Designing a helical minibinder against a phosphoesterase

The site on this phosphoesterase poses a mixed chemical problem. Its strands, loops and helical turns place nonpolar side chains beside charged groups and exposed backbone. Covering a greasy surface releases water favorably, but burying a polar group without a partner is costly, and a binder has to manage both within a small area.

The target sequence is: MMSAKLKNKDNFLVGVISDTHGLLRPGIAKIFNGTDLIIHAGDVDRPNILEALREIAPVTAVRGNMDYGEWANKLPVTEIIEIGNVCLYMFHNPYQLDLDPGAAGFAAVINGHTHNPFVEKKNGVLFLNPGSAGPKRGDYPVTVSLLHIRGSDLDAQIIQMDE

The starting binder, 84 residues long, is: SAREARREELQRQARLLALKIYQAKSKVIDLQNEYARLAAAGDAGSPENLARREEILREIEEYKAETARLYEELKKVEAELAAL

The two are predicted to dock like this:
Amino acid sequence: MMSAKLKNKDNFLVGVISDTHGLLRPGIAKIFNGTDLIIHAGDVDRPNILEALREIAPVTAVRGNMDYGEWANKLPVTEIIEIGNVCLYMFHNPYQLDLDPGAAGFAAVINGHTHNPFVEKKNGVLFLNPGSAGPKRGDYPVTVSLLHIRGSDLDAQIIQMDE
Amino acid sequence: SAREARREELQRQARLLALKIYQAKSKVIDLQNEYARLAAAGDAGSPENLARREEILREIEEYKAETARLYEELKKVEAELAAL
């Protein structure tokens, strides 16, 4: 499994999306406009979601627990993203973390699964869950994230989409 | 520096081991799903179905052994990183 690499500048903008469950809202193109990369943290449900995202920026994605079928078997269960001078670690279920990400030199760990948007820095590592961009469920927000990378400095913002 | 170069190399090794571990674990999950599908099939009692399920169990054990070996390698790399 090959990691994605982006090395041609010092500042990068990454679109982070997860748990689309077969729905891609029309507003995503505006939010992710100008991103260098879009990463999908799993539970895509339909391959056309990834095709549509690729019209905005290059896409890397991992397989979630609800991704079934031959197209889904081609998705890696985890991905390492090398961008600028940082490495990001992505997999769907946060409870499956099986190493010390700071010791391994990861600047961030990116997950989905819980549908709960989450940003926390702990011991020099950014932990990010963009929340769910899929169908709205009750009062829970529909969200994505933008991850800003400036050298080795990472900053993430959660963006609510259900306007 | 030589220390910084060594740290970067060990970190690269740790990241490669993480990928290999997840690849092996993913194969186990795929095999477990195939086993379950075969066990629920209408021909679950057929000699062919039983033979495939036995093969799947052997493949699972092989990938679990590989995963254990990779974790031991990872622990060694993590220990070297801690000693820097």

Every structure and effect on binding described here is a model's presumably sensible guess, not a measurement. Each candidate is compared with the parent, meaning the best design so far, and its replacements carry forward only if it becomes the new parent.

1. D30E and Y71E alter one position on each binder helix. The binder's Asp30 forms a salt bridge with the target's Arg63, while Tyr71 rests against and hydrogen-bonds to the target's Asp98. The candidate comes out behind in the prediction, with no reliable placement on the target. Glu71 may repel Asp98, although its effect cannot be separated from that of Glu30.

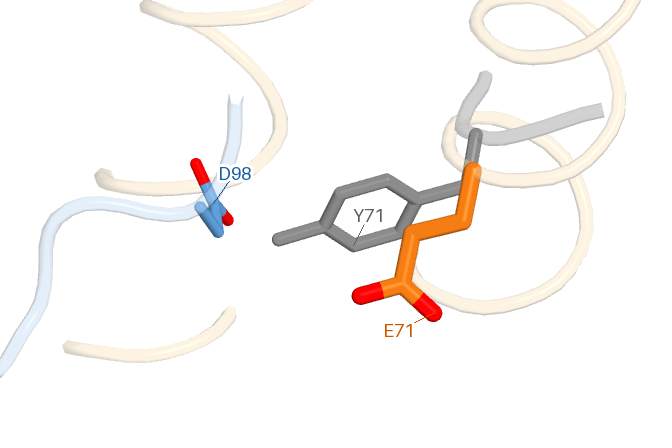
Y71E is shown near target Asp98, with the old side chain gray, the new one orange and target residues blue. Throughout, dashed lines are the polar contacts of just the one model drawn; the text counts only contacts that most of the models share.

2. Y22F and Q23M change neighbors on the first helix. Tyr22 lies against the target's Val77 and Thr78, whereas Gln23 has no lasting partner. The prediction puts this pair far behind. The model cannot settle on a bound arrangement, so no contacts reveal which replacement is responsible.

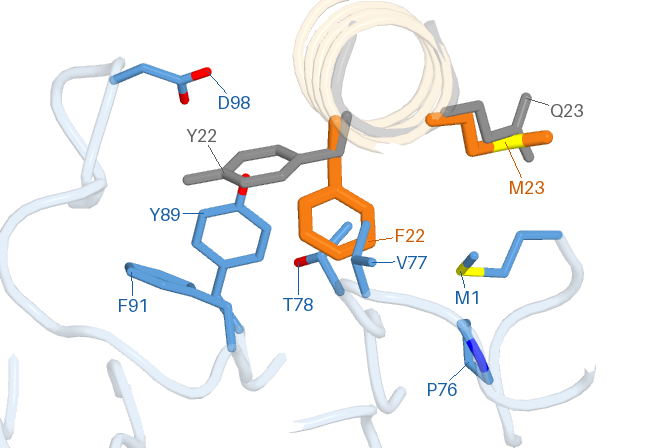
Y22F and Q23M are overlaid on the parent's pose near target Val77, Thr78, Tyr89 and Phe91.

3. A18S and L74M replace Ala18, which touches the target's Leu99, and Leu74, which grazes Asp98 and Leu99. This candidate falls far behind the parent and has no dependable docking. A serine hydroxyl may be poorly suited to a leucine neighbor, but the methionine could also contribute.

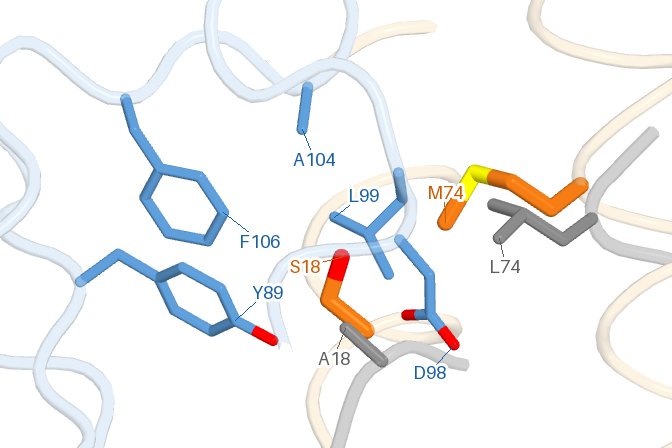
A18S and L74M appear with target Tyr89, Asp98, Leu99 and Phe106.

4. R15N is paired with L81F. Arg15 stretches across the target's Ile80, Cys87, Ala104 and Phe106 and hydrogen-bonds to the Ala104 backbone, while Leu81 only brushes the target's Ala103. The pair comes out far behind, with its placement uncertain. Asparagine is plausibly too short to do arginine's work, and the added bulk at position 81 may matter too.

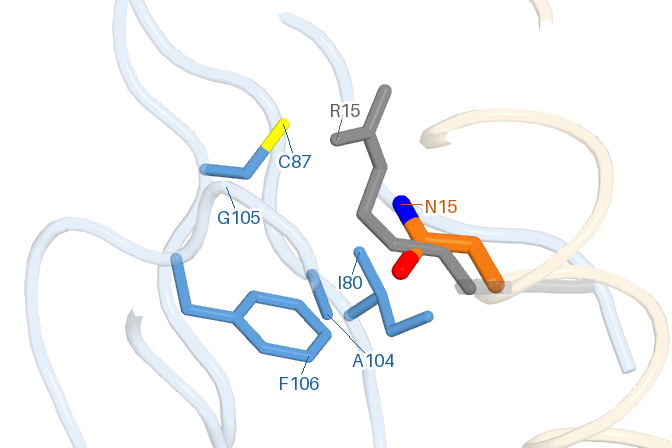
R15N is overlaid on the parent's pose beside target Ile80, Cys87, Ala104 and Phe106.

5. L19I and L81K replace two leucines, the first resting on the target's Thr78 and Ile80, the second just reaching its Ala103. In the prediction the candidate lands behind. No trustworthy complex emerges, so either isoleucine's branching near the backbone or lysine's charge could be the cause.

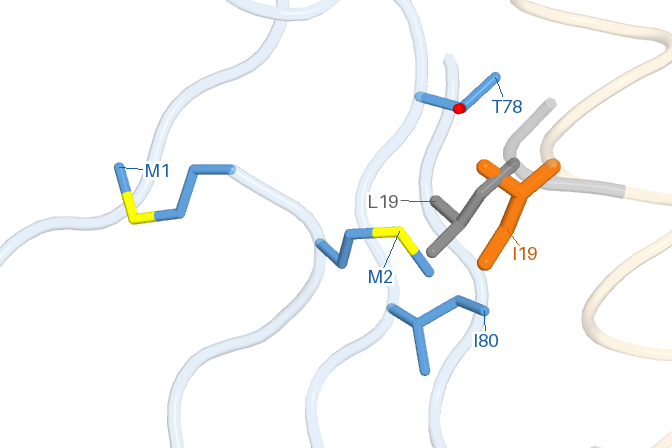
L19I is shown near target Thr78 and Ile80.

6. Y22D, Q23I and Y71F come together. Tyr22 covers the target's Val77 and Thr78, Gln23 has no regular contact, and Tyr71 hydrogen-bonds to the target's Asp98. The trio finishes far behind, without a well-defined position on the target. Trading a ring for a carboxylate at 22 and losing the hydroxyl at 71 are both possible costs.

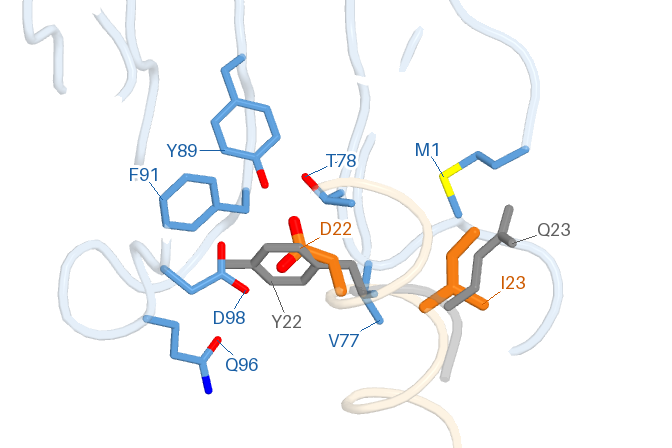
Y22D and Q23I are overlaid on the parent's pose near target Val77, Thr78, Tyr89 and Asp98.

7. Q23N and L81G shorten two peripheral side chains: Gln23, which lacks a steady partner, and Leu81, which skims the target's Ala103. This candidate comes out ahead in the prediction and becomes the parent. Neither new residue holds a target contact, and the binder's Ala18 and Tyr22 ease away from the target's Leu99 and Val77, respectively. The contacts do not explain the gain.

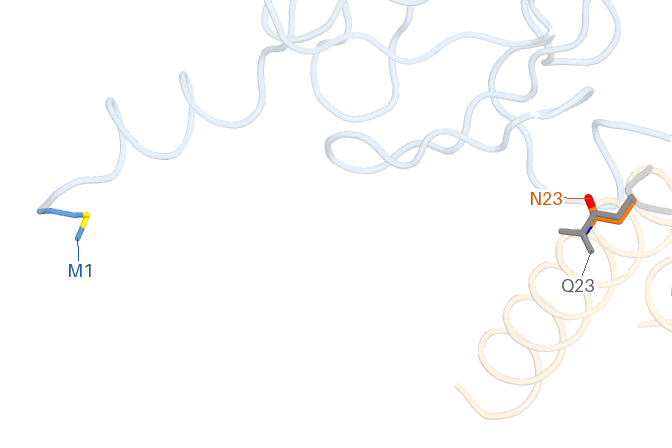
Q23N is shown with target Met1.

8. Y71K replaces the tyrosine that leans on and hydrogen-bonds to the target's Asp98. The result is about level, so the parent stays. Lys71 still lies against Asp98 and now forms a salt bridge with it, suggesting that one polar interaction can substitute for the other in this setting.

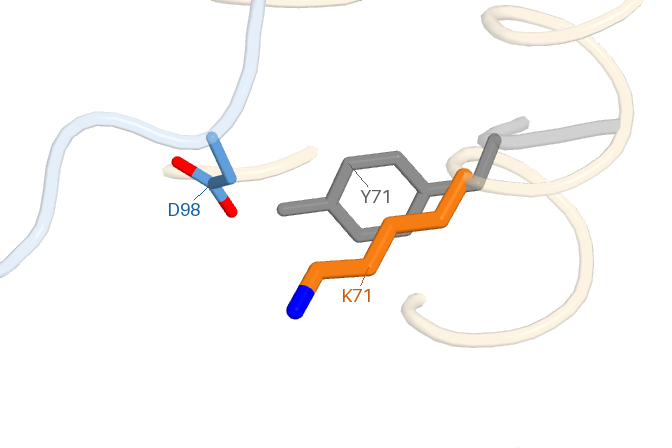
Y71K is shown beside target Asp98.

9. A18S, K25R and Y71L are combined. Ala18 now only grazes the target's Tyr89 and Leu99, while Lys25 and Tyr71 engage its Asp98 through a salt bridge and a hydrogen bond. The prediction leaves the candidate far behind, with no convincing docking. Leucine cannot supply tyrosine's hydrogen bond, and Ser18 again accompanies a large loss, but neither is tested alone.

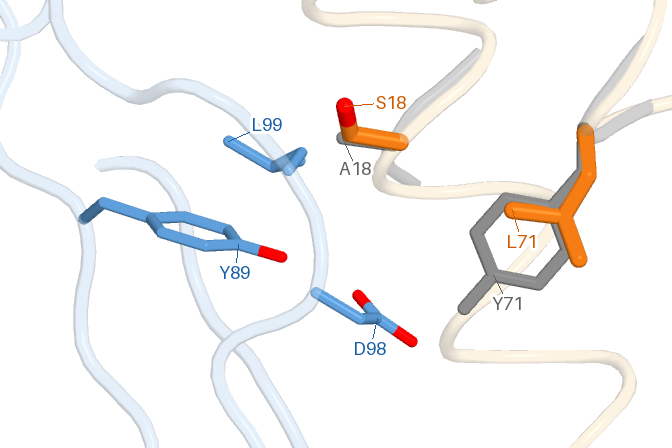
Y71L and A18S are overlaid on the parent's pose with target Tyr89, Asp98 and Leu99.

10. Y22F removes a single hydroxyl. In this parent, Tyr22 touches the target's Thr78 and Tyr89 and hydrogen-bonds to Asp98 and the backbone of Gln96. The candidate comes out far ahead and takes over as parent. Phe22 nestles against the target's Val77, Thr78, Phe91 and Gln96, and the binder's Ala18 regains its contact with Leu99. Freed of its hydrogen bonds, the ring probably seats better on the nonpolar surface. The loss in candidate 2 may therefore reflect Met23 or the different parent.

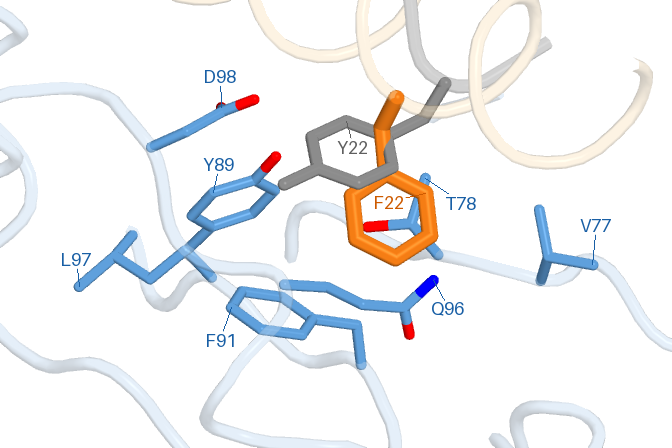
Y22F is shown among target Val77, Thr78, Tyr89, Phe91, Gln96 and Asp98.

11. A14I enlarges an alanine that sits against the target's Ala104. The prediction is essentially unchanged, and the replacement is not kept. Ile14 reaches Ala103 as well as Ala104, but that extra contact apparently adds little.

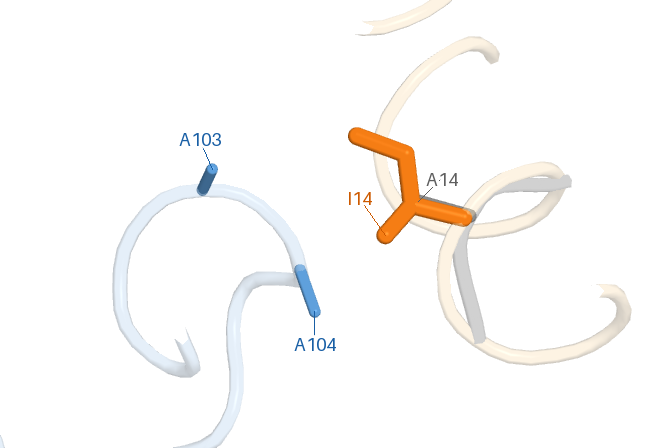
A14I is shown beside target Ala103 and Ala104.

12. Q11S and L19Q replace Gln11, which lies over the target's Ala104 and Gly105, and Leu19, which meets its Ile80. Together they come out far behind. Ser11 hardly reaches Ala103 and Ala104, while Gln19 keeps the Ile80 contact and hydrogen-bonds to both the side chain and backbone of the target's Thr78. Those bonds may not repay the lost packing at 11 or the cost of stripping water from an amide at 19.

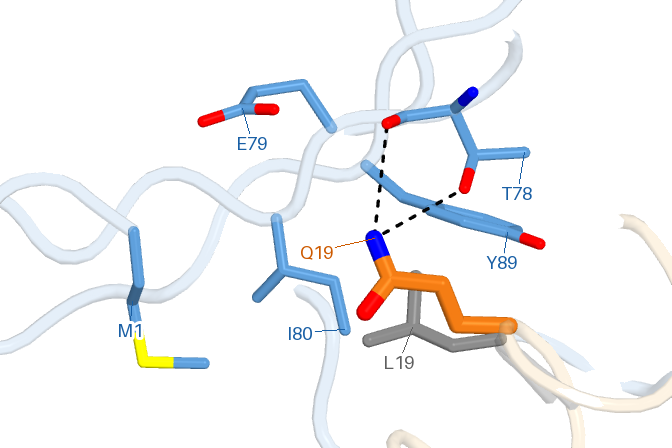
L19Q is shown with target Thr78, Glu79, Ile80 and Tyr89.

13. Q11N and Y71K change the glutamine covering the target's Ala104 and Gly105 and the tyrosine bonded to its Asp98. This candidate trails the parent in the prediction. Lys71 makes a salt bridge with Asp98, and Asn11 touches only Ala104. Because Y71K alone is level in candidate 8, the shorter residue at 11 is a reasonable suspect, though the parents differ.

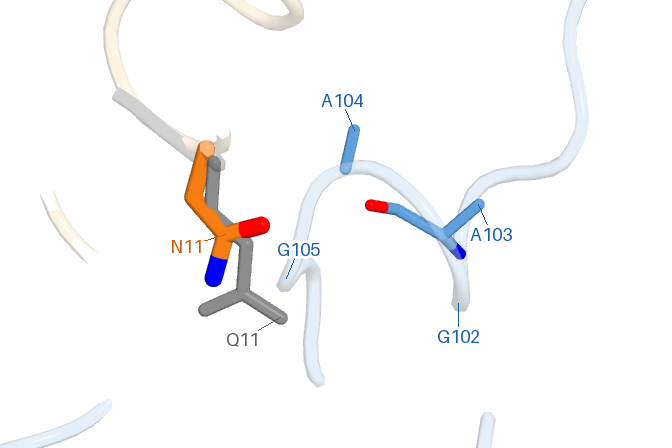
Q11N is shown near target Ala103, Ala104 and Gly105.

14. A18R and L74E put charges in place of two nonpolar residues that both contact the target's Leu99. The pair ends up far behind, and the model finds no reliable complex. Charged groups would probably give up water here with little compensation from a leucine.

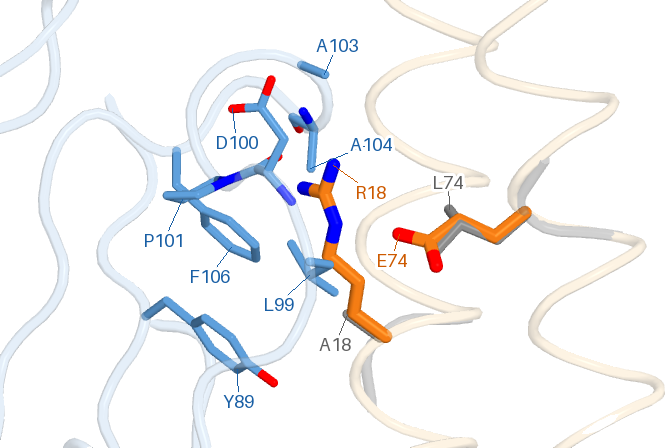
A18R and L74E are overlaid on the parent's pose near target Tyr89, Leu99, Pro101 and Phe106.

15. A18F, K25R and R69K are made together. Ala18 touches the target's Leu99, Lys25 pairs with its Asp98, and Arg69 has no steady contact. The prediction places the candidate ahead, and all three replacements carry forward. Phe18 fits among the target's Tyr89, Leu99, Asp100, Pro101, Ala104 and Phe106, and its backbone hydrogen-bonds to Tyr89. Arg25 keeps the salt bridge and adds a hydrogen bond to the target's Gln96 backbone. The binder's Leu19 and Ile21 now reach Thr78 and Leu99, respectively, and its Phe22 trades Val77 for Tyr89. Filling a largely nonpolar hollow at 18 is a plausible explanation, but no single replacement can take the credit.

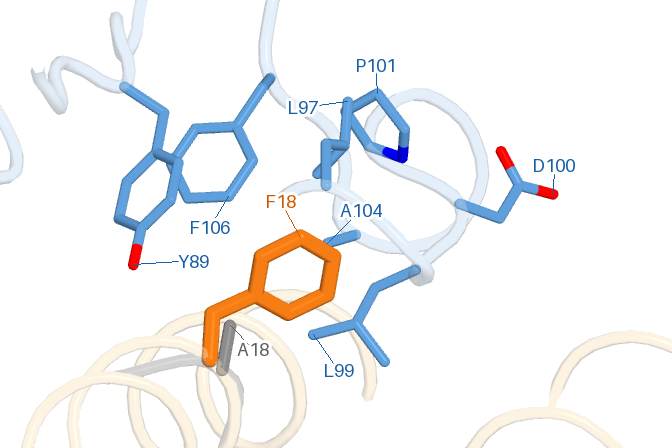
A18F is shown among target Tyr89, Leu99, Pro101, Ala104 and Phe106.

16. R15E reverses the charge of the arginine that lies along the target's Cys87, Ala104 and Phe106 and hydrogen-bonds to the Ala104 backbone. It drops the candidate far behind, with no secure placement. Glutamate is shorter and cannot donate that hydrogen bond, so this single change supports the idea that arginine's reach and donor groups matter.

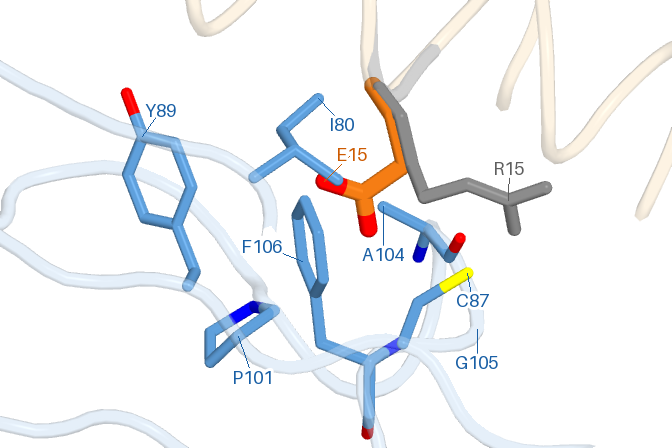
R15E is overlaid on the parent's pose beside target Cys87, Ala104 and Phe106.

17. A14I and Y71K are now combined. Ala14 touches the target's Ala104, and in this parent Tyr71 hydrogen-bonds to the target's Asp98 while resting on both Asp98 and Leu99. The combination comes out far behind in the prediction. Ile14 adds Ala103, and Lys71 bridges to Asp98 but leaves Leu99. The binder's Phe18 loses its hydrogen bond to Tyr89, its Phe22 exchanges Tyr89 and Leu97 for Val77, and its Arg15 gains Ile80. Two replacements that are each level on earlier parents seem to unsettle the aromatic center here, whether through each other or through the changed background.

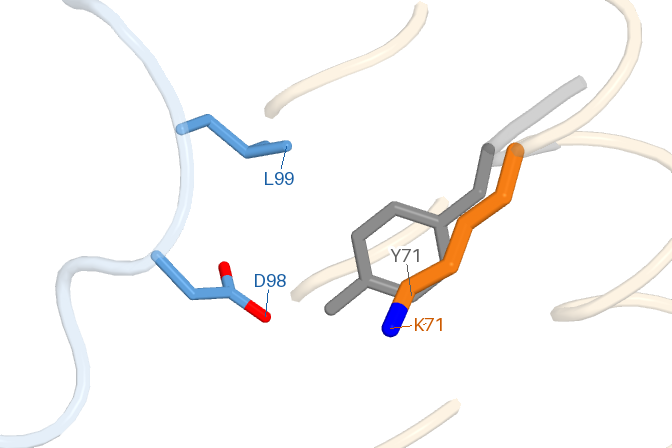
Y71K is shown with target Asp98 and Leu99.

18. S26G removes the small side chain that touches the target's Val77. The candidate runs about even with the parent, which is retained. Gly26 makes no lasting contact, so the serine's contribution is probably minor.

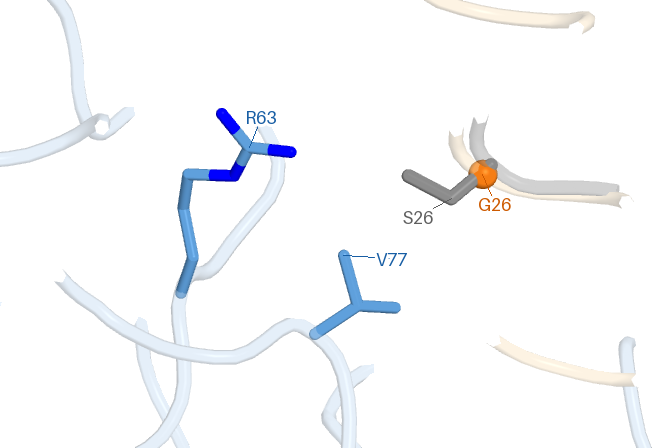
S26G is shown near target Arg63 and Val77.

The best design overall is candidate 15, which comes out far ahead of the start in the prediction and has a confidently modelled interface. It carries Q23N and L81G from candidate 7, Y22F from candidate 10, and its own A18F, K25R and R69K.

Its sequence is: SAREARREELQRQARLLFLKIFNARSKVIDLQNEYARLAAAGDAGSPENLARREEILREIEEYKAETAKLYEELKKVEAEGAAL

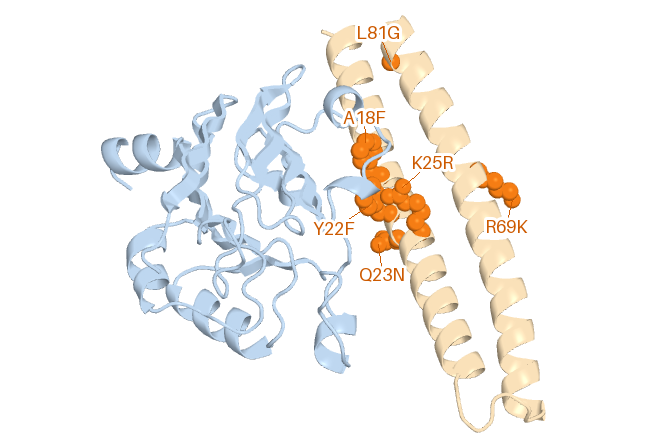
The final complex shows the target in pale blue and the binder in pale orange, with side chains that differ from the start as orange spheres.

The predictions favor a first helix with a nonpolar center flanked by long polar side chains. The binder's Phe18 and Phe22, supported by Leu19 and Ile21, cover the target surface around Tyr89, Phe91, Leu99 and Phe106. The evidence is cleanest for phenylalanine over tyrosine at 22, in a parent carrying Asn23 and Gly81. On one flank, the binder's Gln11 and Arg15 reach the target's Ala104 region. On the other, Arg25 engages the target's Asp98 and Gln96 backbone, and Asp30 pairs with its Arg63. From the second helix, Tyr71 offers Asp98 a hydrogen bond and joins Leu74 against Leu99.

The predictions disfavor an acid at binder position 15. Less certainly, because these replacements come in groups, they also disfavor shorter side chains at 11 and 15, polar or charged ones at 18, 19 and 74, and acids at 22 and 71. Added hydrogen bonds do not guarantee better predicted binding, and a replacement tolerated in one parent needs checking again in the next.